# Nanobody substitutions against a HEAT repeat protein

A helical phenylalanine, with a tryptophan next to it, marked this site on a HEAT repeat domain-containing protein from Pseudomonadota. The binder was a 116-residue nanobody, numbered sequentially along its chain. All structures and binding effects described here were predicted by computation, not measured.

Target sequence: MSPVNVDEWLNEILSRDAMTFEEAYWGERPPANEAVPRILQALTAPLDSYTRGKLIELLGECEDLSVLHVLEKELLSPDESMQFWASLSIDALNSLAPWQKSST

Starting nanobody: QVQLQESGGGLVQAGGSLRLSCAASGNVSDKMEFGWYRQAPGKEREFVAGIHKDFTAYADSVKGRFTISRDNAKNTVYLQMNSLKPEDTAVYYCAARVGPSAPAYWGQGTQVTVSS

Computed backbone of the complex, before any changes:
């Protein structure tokens, strides 16, 4: 199977348009080992609260417990909105949410 | 299946307040994440506020003016909008997500118009 292009997928994930985001989120994703480093890199740049939050939410589905320390830091954020996104992400991690949402 | 019905939109003067309601029906649970989004003509649909458990989130443009809340007994989510500005004019949509395996459910929207 051909993997989804990480750059194109990430552009849709970073969209301020919620409908564009939903299509990327629920569609086929690139492999987590390609996507997660790019998500972590994107989190080092200035982002609006919503876009940053969606990246945090995706980390909870990467099937890799090493991101837990990132999520726990966000639970301590002075930005209460980041606490919201981190809470969703931790719930996904605890519920064993899969990285891919549909078969390819 | 979950159905969402927004209400409470209308015309209001700048500086005024409105309260939107989103009545949820069907297979509703207290674990659902709810959100409010808005779309002005010619613009993208943008996040406004979200609620999950005791956590809430707001878009930067509405922090301090809008408050999301939930009444579990009525399966209803509210958006209290204070200090309204003409830039808040949009169709407001309620959205719900049951979990990572389910698509988001959307209401049909309610119009909010803020006159200067």
């Amino acid at each position: 199977m051909s993997p989804v292009n990480v750059d194109e997928w990430l552009n849709e994930i970073l969209s301020r348009d919620a409908m564009t985001f939903e299509e990327a989120y629920w569609g086929e994703r690139p492999p987590a080992n390609e996507a997660v480093p790019r998500i972590l890199q994107a989190l080092t740049a200035p982002l609006d609260s919503y876009t940053r939050g969606k990246l945090i939410e995706l980390l909870g589905e990467c099937e890799d417990l090493s991101v837990l320390h990132v999520l726990e830091k966000e639970l301590l954020s002075p930005d209460e909105s980041m606490q919201f996104w981190a809470s969703l992400s931790i719930d996904a991690l605890n519920s064993l949410a899969p990285w891919q949402k549909s078969s390819t | 299946q979950v159905q969402l019905q927004e209400s409470g939109g209308g015309l209001v003067q700048a500086g005024g307040s409105l309260r939107l309601s989103c009545a949820a029906s069907g297979n509703v649970s207290d674990k659902m994440e709810f959100g409010w989004y808005r779309q002005a003509p010619g613009k993208e649909r943008e996040f406004v506020a979200g609620i999950h458990k005791d956590f809430t989130a707001y878009a930067d443009s509405v922090k301090g003016r809008f408050t999301i809340s939930r009444d579990n007994a009525k399966n209803t989510v509210y958006l209290q909008m204070n200090s309204l500005k003409p830039e808040d004019t949009a169709v407001y949509y309620c959205a719900a997500r049951v979990g990572p395996s389910a698509p988001a459910y959307w209401g049909q929207g309610t119009q909010v118009t803020v006159s200067s």

At the start, binder residues E33, H52, F55 and A57 surrounded the target's F84. The nanobody's framework lay against target residues 17 to 19, Y50 and W85, while R97 in CDR3 formed salt bridges with the target's E22 and E57. Each variant was compared with the reference, the best design up to that point.

## A102S

According to the model, A102S in CDR3 likely enhanced binding, and this variant became the reference. Alanine and serine both only grazed the target's W26, so the contacts did not explain the gain. A small polar side chain may have suited a loop position at the edge of the interface.

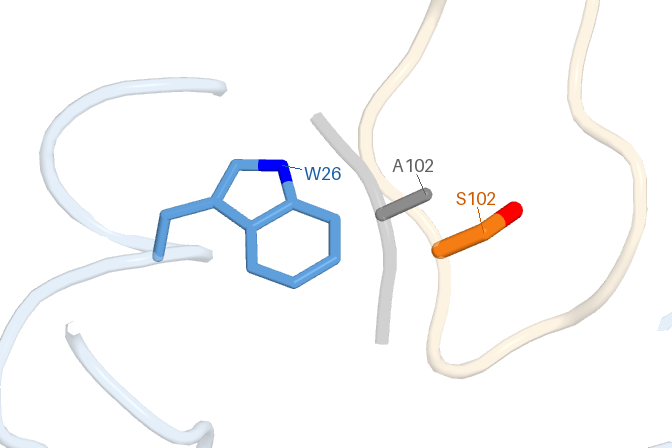
A102S beside target W26, with the old side chain in gray, the new one in orange and target residues in blue. In every panel, a dashed line is a polar contact in that particular model; the text goes by what most predictions agree on, which may be fewer bonds.

## S102Y

S102Y was evaluated at the same position, and the prediction was unfavorable, so serine stayed. Despite its size, tyrosine made no more than glancing contact with the target's W26, and binder R97 lost its salt bridge to target E22. The ring may have disturbed CDR3 without finding a surface to cover.

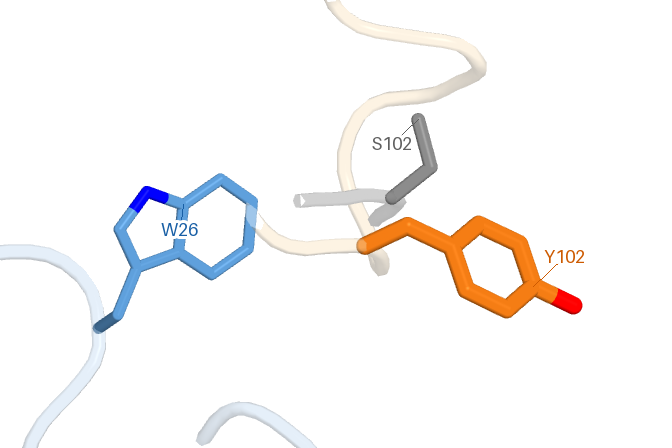
S102Y beside target W26.

## P103Y

P103Y, one step further along CDR3, gave a predicted affinity loss and was discarded. Tyrosine rested against the target's W26 as proline had, while framework residue K63 lost its salt bridge to target D79. Proline restricts the backbone, and that stiffness may have mattered more than an aromatic partner for the tryptophan.

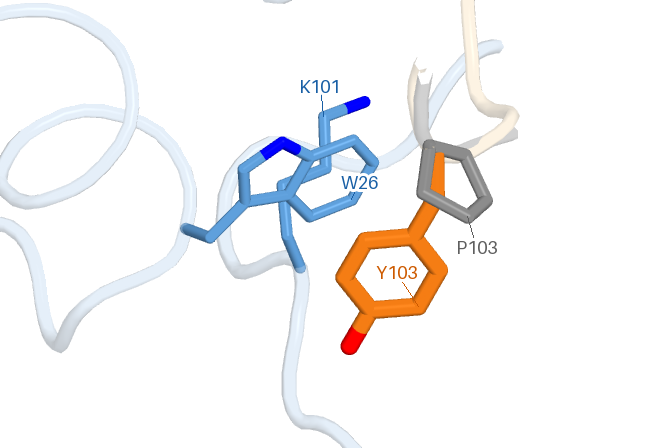
P103Y with target W26 and K101.

## G50K

The G50K variant, altered in CDR2, was expected to bind more weakly than the reference and was not kept. Glycine had scarcely reached the target's F84, whereas lysine pressed against both F84 and W85. Binder F47 lost contact with W85, and binder H52 lost its hydrogen bond to target D91. The long, charged side chain seemed to displace its neighbors from a largely nonpolar patch.

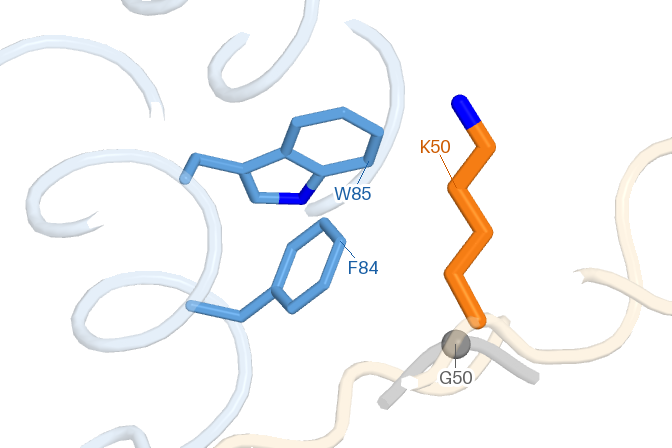
G50K with target F84 and W85.

## T56S

With T56S in CDR2, modelled binding stayed about level, and the reference was unchanged. Both residues only skirted the target's E80, S81 and F84. Threonine's extra methyl group apparently contributed little there.

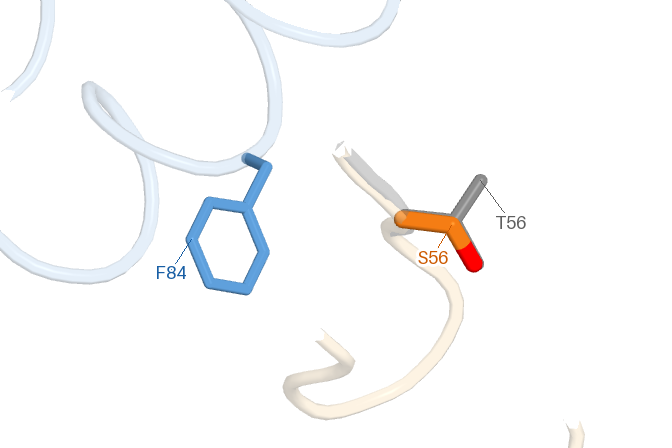
T56S near target F84.

## A57V

Given A57V in CDR2, the nanobody was predicted to bind far less strongly, and alanine was retained. Its methyl group had fitted against the target's S81 and F84. With valine, the model could not place the binder reliably, so no new contacts could be read. A branched side chain may have been too wide for the space.

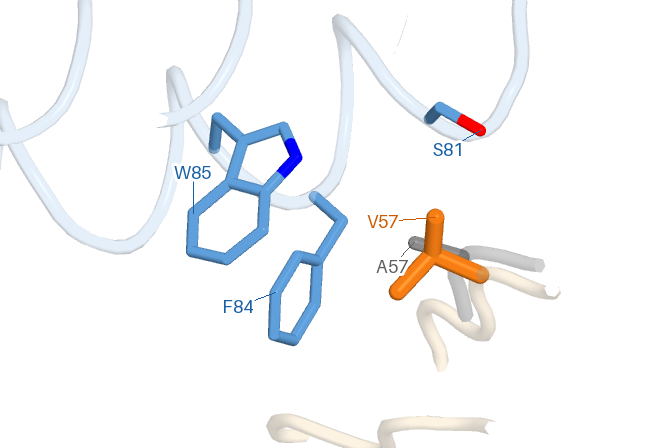
A57V with target S81, F84 and W85.

## G50N and F55W

By the model's account, G50N and F55W together likely diminished binding greatly, and neither was kept. In the reference, binder G50 had just brushed the target's F84, and binder F55 had lain against target L75, Q83, F84 and S87. The variant yielded no trustworthy complex. Both CDR2 substitutions added bulk near F84, but their effects could not be separated.

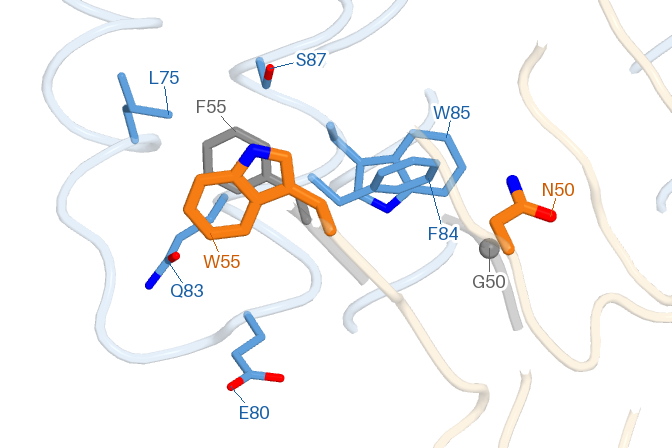
F55W and G50N with target L75, E80, Q83, F84, W85 and S87.

## P100R

P100R in CDR3 received a favorable prediction and became the reference. Proline had touched the target's A92 and made a backbone hydrogen bond to target Y25. Arginine kept contact with both, added salt bridges to target E57 and E61, and formed a backbone hydrogen bond with target K101. The gain plausibly came from bringing a positive charge within reach of the glutamates.

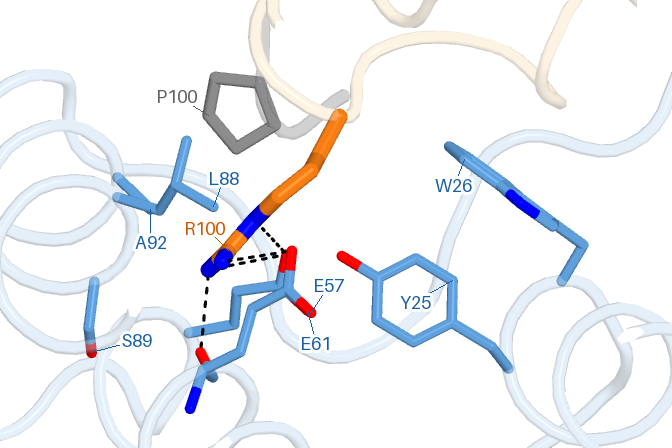
P100R with target Y25, W26, E57, E61, L88, S89 and A92.

## R100K

R100K came out at roughly predicted parity, so arginine stayed. Lysine preserved the salt bridge to the target's E57 and lay along target E61, A92 and A97, but lacked the bridge to E61 and the hydrogen bonds to Y25 and K101. This suggested that a long, positive side chain reaching E57 mattered more than arginine's particular bonds.

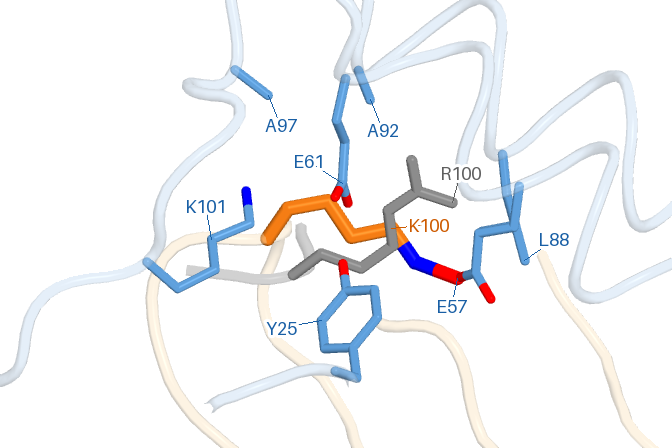
R100K with target Y25, E57, E61, L88, A92, A97 and K101.

## A104F

The A104F variant was expected to bind more strongly than the reference and replaced it. Alanine, late in CDR3, had hardly reached the target's E22 and W26. Phenylalanine settled against E22, perhaps covering the nonpolar stretch of that side chain. Elsewhere, binder D60 gained a hydrogen bond to the backbone of target S49, while binder R100 lost its bond to target K101.

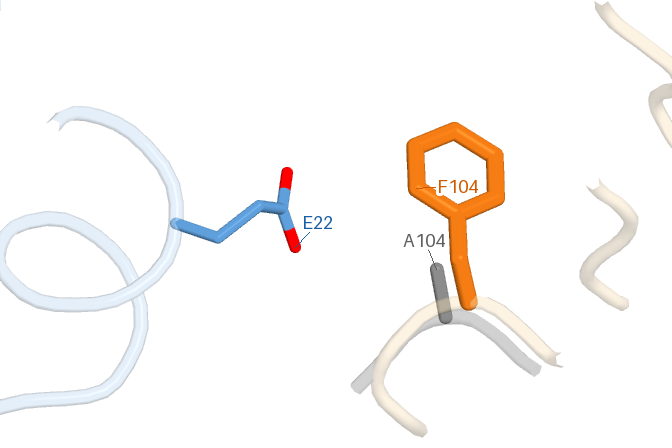
A104F against target E22.

## A57W

With A57W, computed binding dropped sharply, and the variant was set aside. Tryptophan lay against the target's W85 instead of S81 and F84, where alanine had sat. Binder E33 lost F84, binder F47 lost W85, and binder F55 moved against target E80 and S81. The large ring appeared to force a rearrangement that its own new contact could not repay.

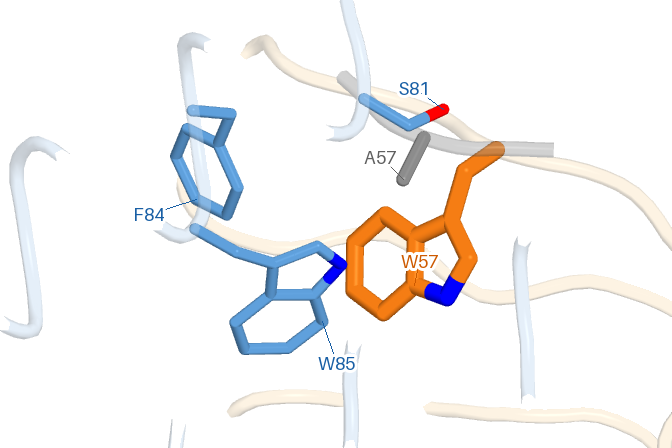
A57W with target S81, F84 and W85.

## T56A

Carrying T56A, the nanobody was predicted to bind about as strongly as before, and threonine remained. Alanine made the same marginal approach to the target's E80, S81 and F84. Together with the serine variant, this implied that neither the hydroxyl nor the branching at binder position 56 was important.

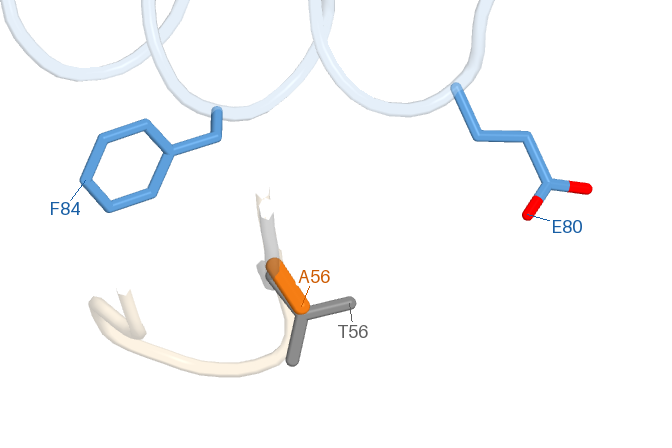
T56A near target E80 and F84.

## G50K and S101D

The model indicated that G50K with S101D likely weakened binding by a large margin, and both were rejected. Lysine again pushed against the target's F84 and W85, and binder F47 again lost W85, although binder D60 and K63 gained hydrogen bonds to target S49. In CDR3, aspartate was as peripheral to target W26 as serine had been. G50K had been unfavorable alone, but on an earlier reference, so the aspartate's share was uncertain.

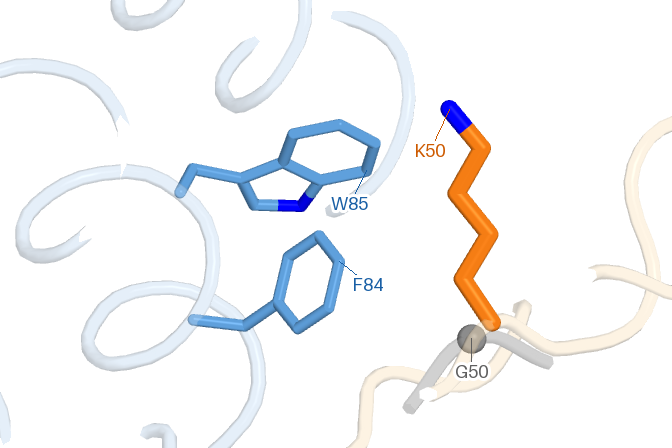
G50K, from the paired variant, with target F84 and W85.

## A57V on the updated reference

A57V was evaluated again, now alongside R100 and F104, and the prediction was strongly unfavorable. Alanine stayed in its place against the target's S81 and F84, since valine once more left the binder without a dependable position. The improvements in CDR3 evidently could not offset this small increase in bulk in CDR2.

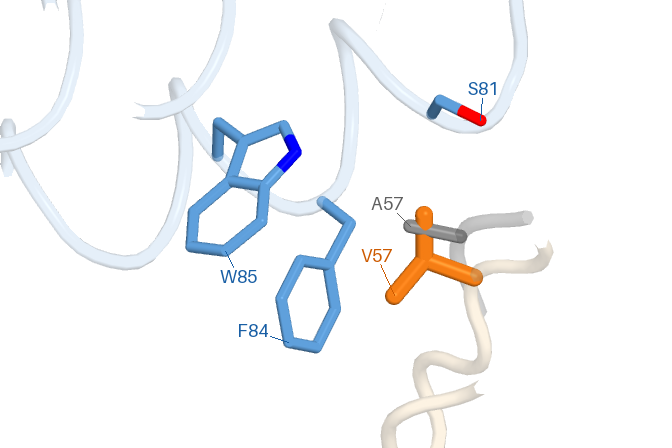
A57V on the updated reference, with target S81, F84 and W85.

## S101N

S101N in CDR3 left predicted affinity near parity and was not adopted. Asparagine, like serine, only brushed the target's W26. Exchanging one neutral polar side chain for another seemed to matter little at this edge.

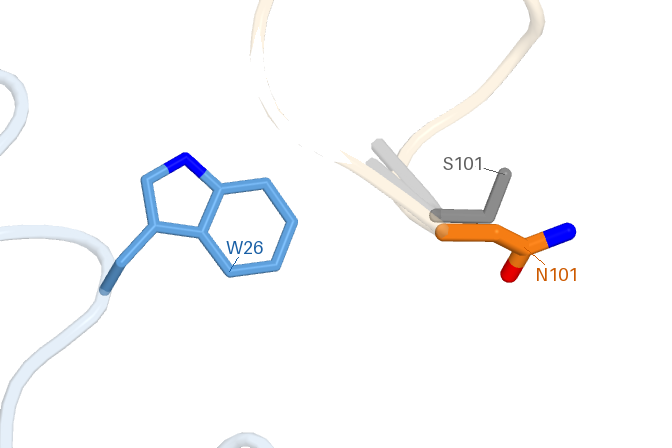
S101N beside target W26.

## P103M

The P103M variant was expected to bind more weakly than the reference, so proline was kept. Methionine maintained the contact with the target's W26, leaving no visible explanation in the contacts. Since both an aromatic and a flexible replacement had fared worse, proline's hold on the CDR3 backbone was a plausible reason.

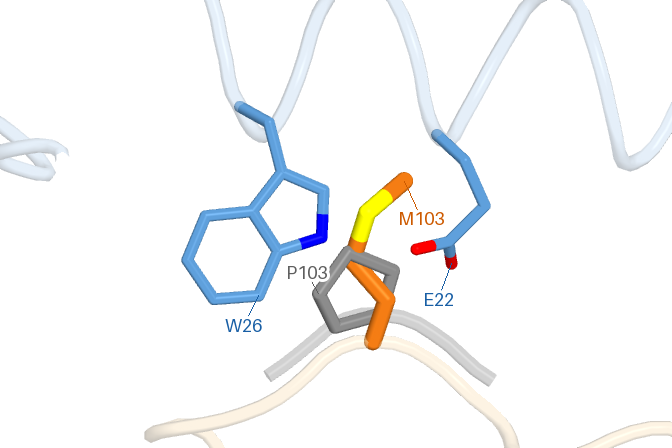
P103M with target E22 and W26.

## A57G and R100P

With A57G and R100P together, modelled binding fell steeply, and the reference stood. Glycine largely gave up alanine's contact with the target's S81 and F84. Proline returned to target Y25 and A92 but forfeited arginine's salt bridge to target E57, and binder F104 came away from target E22. The earlier gain from P100R suggested that reversing it was costly, while the effect of glycine alone remained unknown.

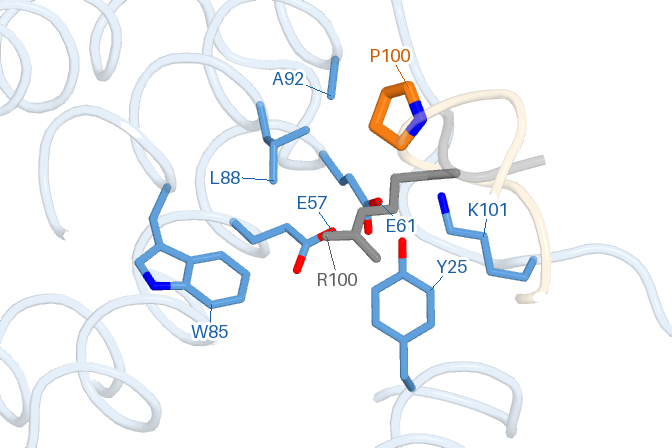
R100P with target Y25, E57, E61, W85, L88, A92 and K101.

## K31S and H52Y

With K31S and H52Y, the nanobody was predicted to bind more strongly, and both were carried forward. Position 31 in CDR1 had no lasting target contact as either lysine or serine. In CDR2, histidine had lain against the target's F84 and L88; tyrosine kept these contacts, extended to S87 and D91, and hydrogen-bonded to D91. Binder R100 also regained its backbone bond to target K101. A ring tipped with a hydroxyl seemed suited to a nonpolar patch bordered by an aspartate, but neither substitution was tested alone.

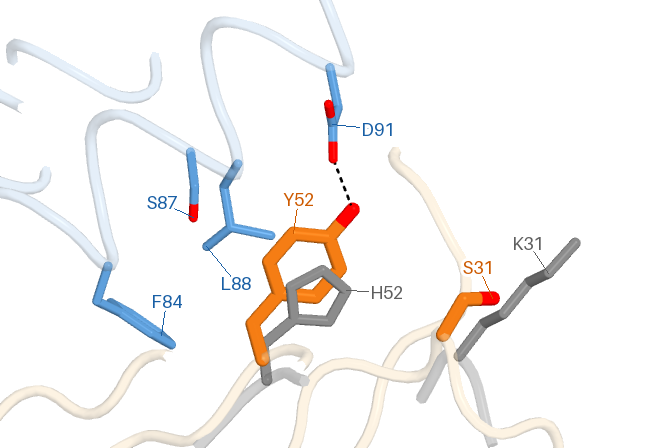
H52Y and K31S, with target F84, S87, L88 and D91.

## G50L

According to the model, G50L likely diminished binding greatly, and glycine was retained. Leucine reached the target's F84 and W85, but binder F47 lost W85, binder E33 lost target L88, and binder R100 lost its bond to target K101. Because a nonpolar side chain displaced F47 just as lysine had, crowding was a likelier cause than charge alone.

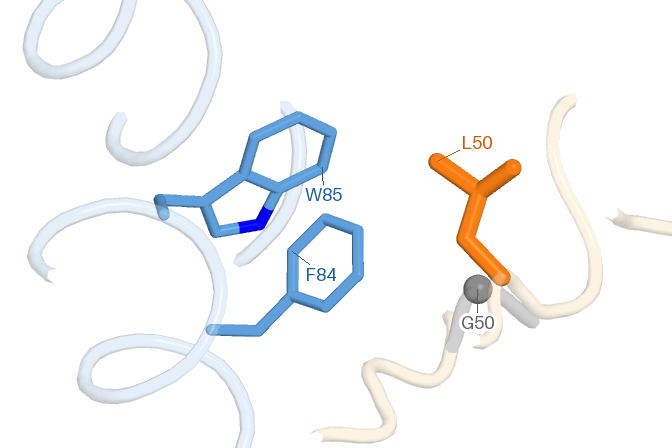
G50L with target F84 and W85.

## The resulting design

The best design overall combined K31S, H52Y, P100R, A102S and A104F. It was predicted to bind far better than the starting nanobody, and its interface was modelled with confidence.

Final nanobody: QVQLQESGGGLVQAGGSLRLSCAASGNVSDSMEFGWYRQAPGKEREFVAGIYKDFTAYADSVKGRFTISRDNAKNTVYLQMNSLKPEDTAVYYCAARVGRSSPFYWGQGTQVTVSS

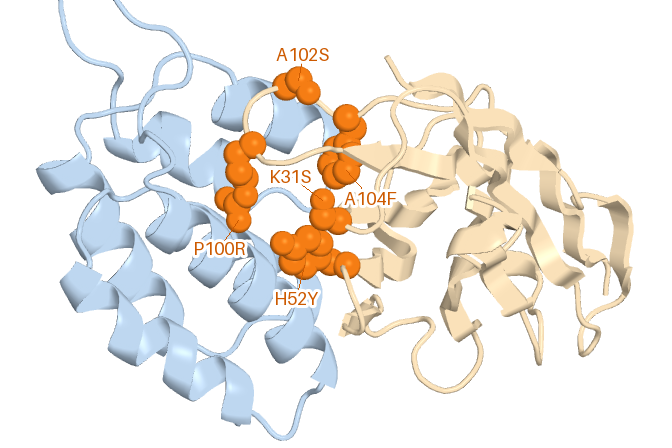
The whole final complex, with the target in pale blue, the binder in pale orange and side chains that differ from the start as orange spheres.

## What the predictions favored at this site

The target's F84, W85 and L88 formed the center of the interface, covered by binder E33, F47, Y52, F55 and A57. The predictions favored aromatic rings around this patch, with glycine at binder position 50 and alanine at 57. Every variant that enlarged either of those two fared worse, even when the new side chain made contacts of its own.

Around that center, the target's acidic residues called for positive or hydrogen-bonding partners. Arginine or lysine at binder position 100 reached target E57, as did binder R97. Binder K53 and Y52 engaged target D91, and binder K63 paired with target D79. Binder R45 held the target's D17 and A18 through backbone hydrogen bonds, although it, K53, K63 and R97 were never varied.

In the rest of CDR3, the predictions favored serine at 102, proline at 103 against target W26, and phenylalanine at 104 against target E22. Binder positions 56 and 101 tolerated the small neutral replacements tried. The changes to avoid were added bulk at 50 or 57, tyrosine at 102, replacement of P103 and loss of the positive side chain at 100.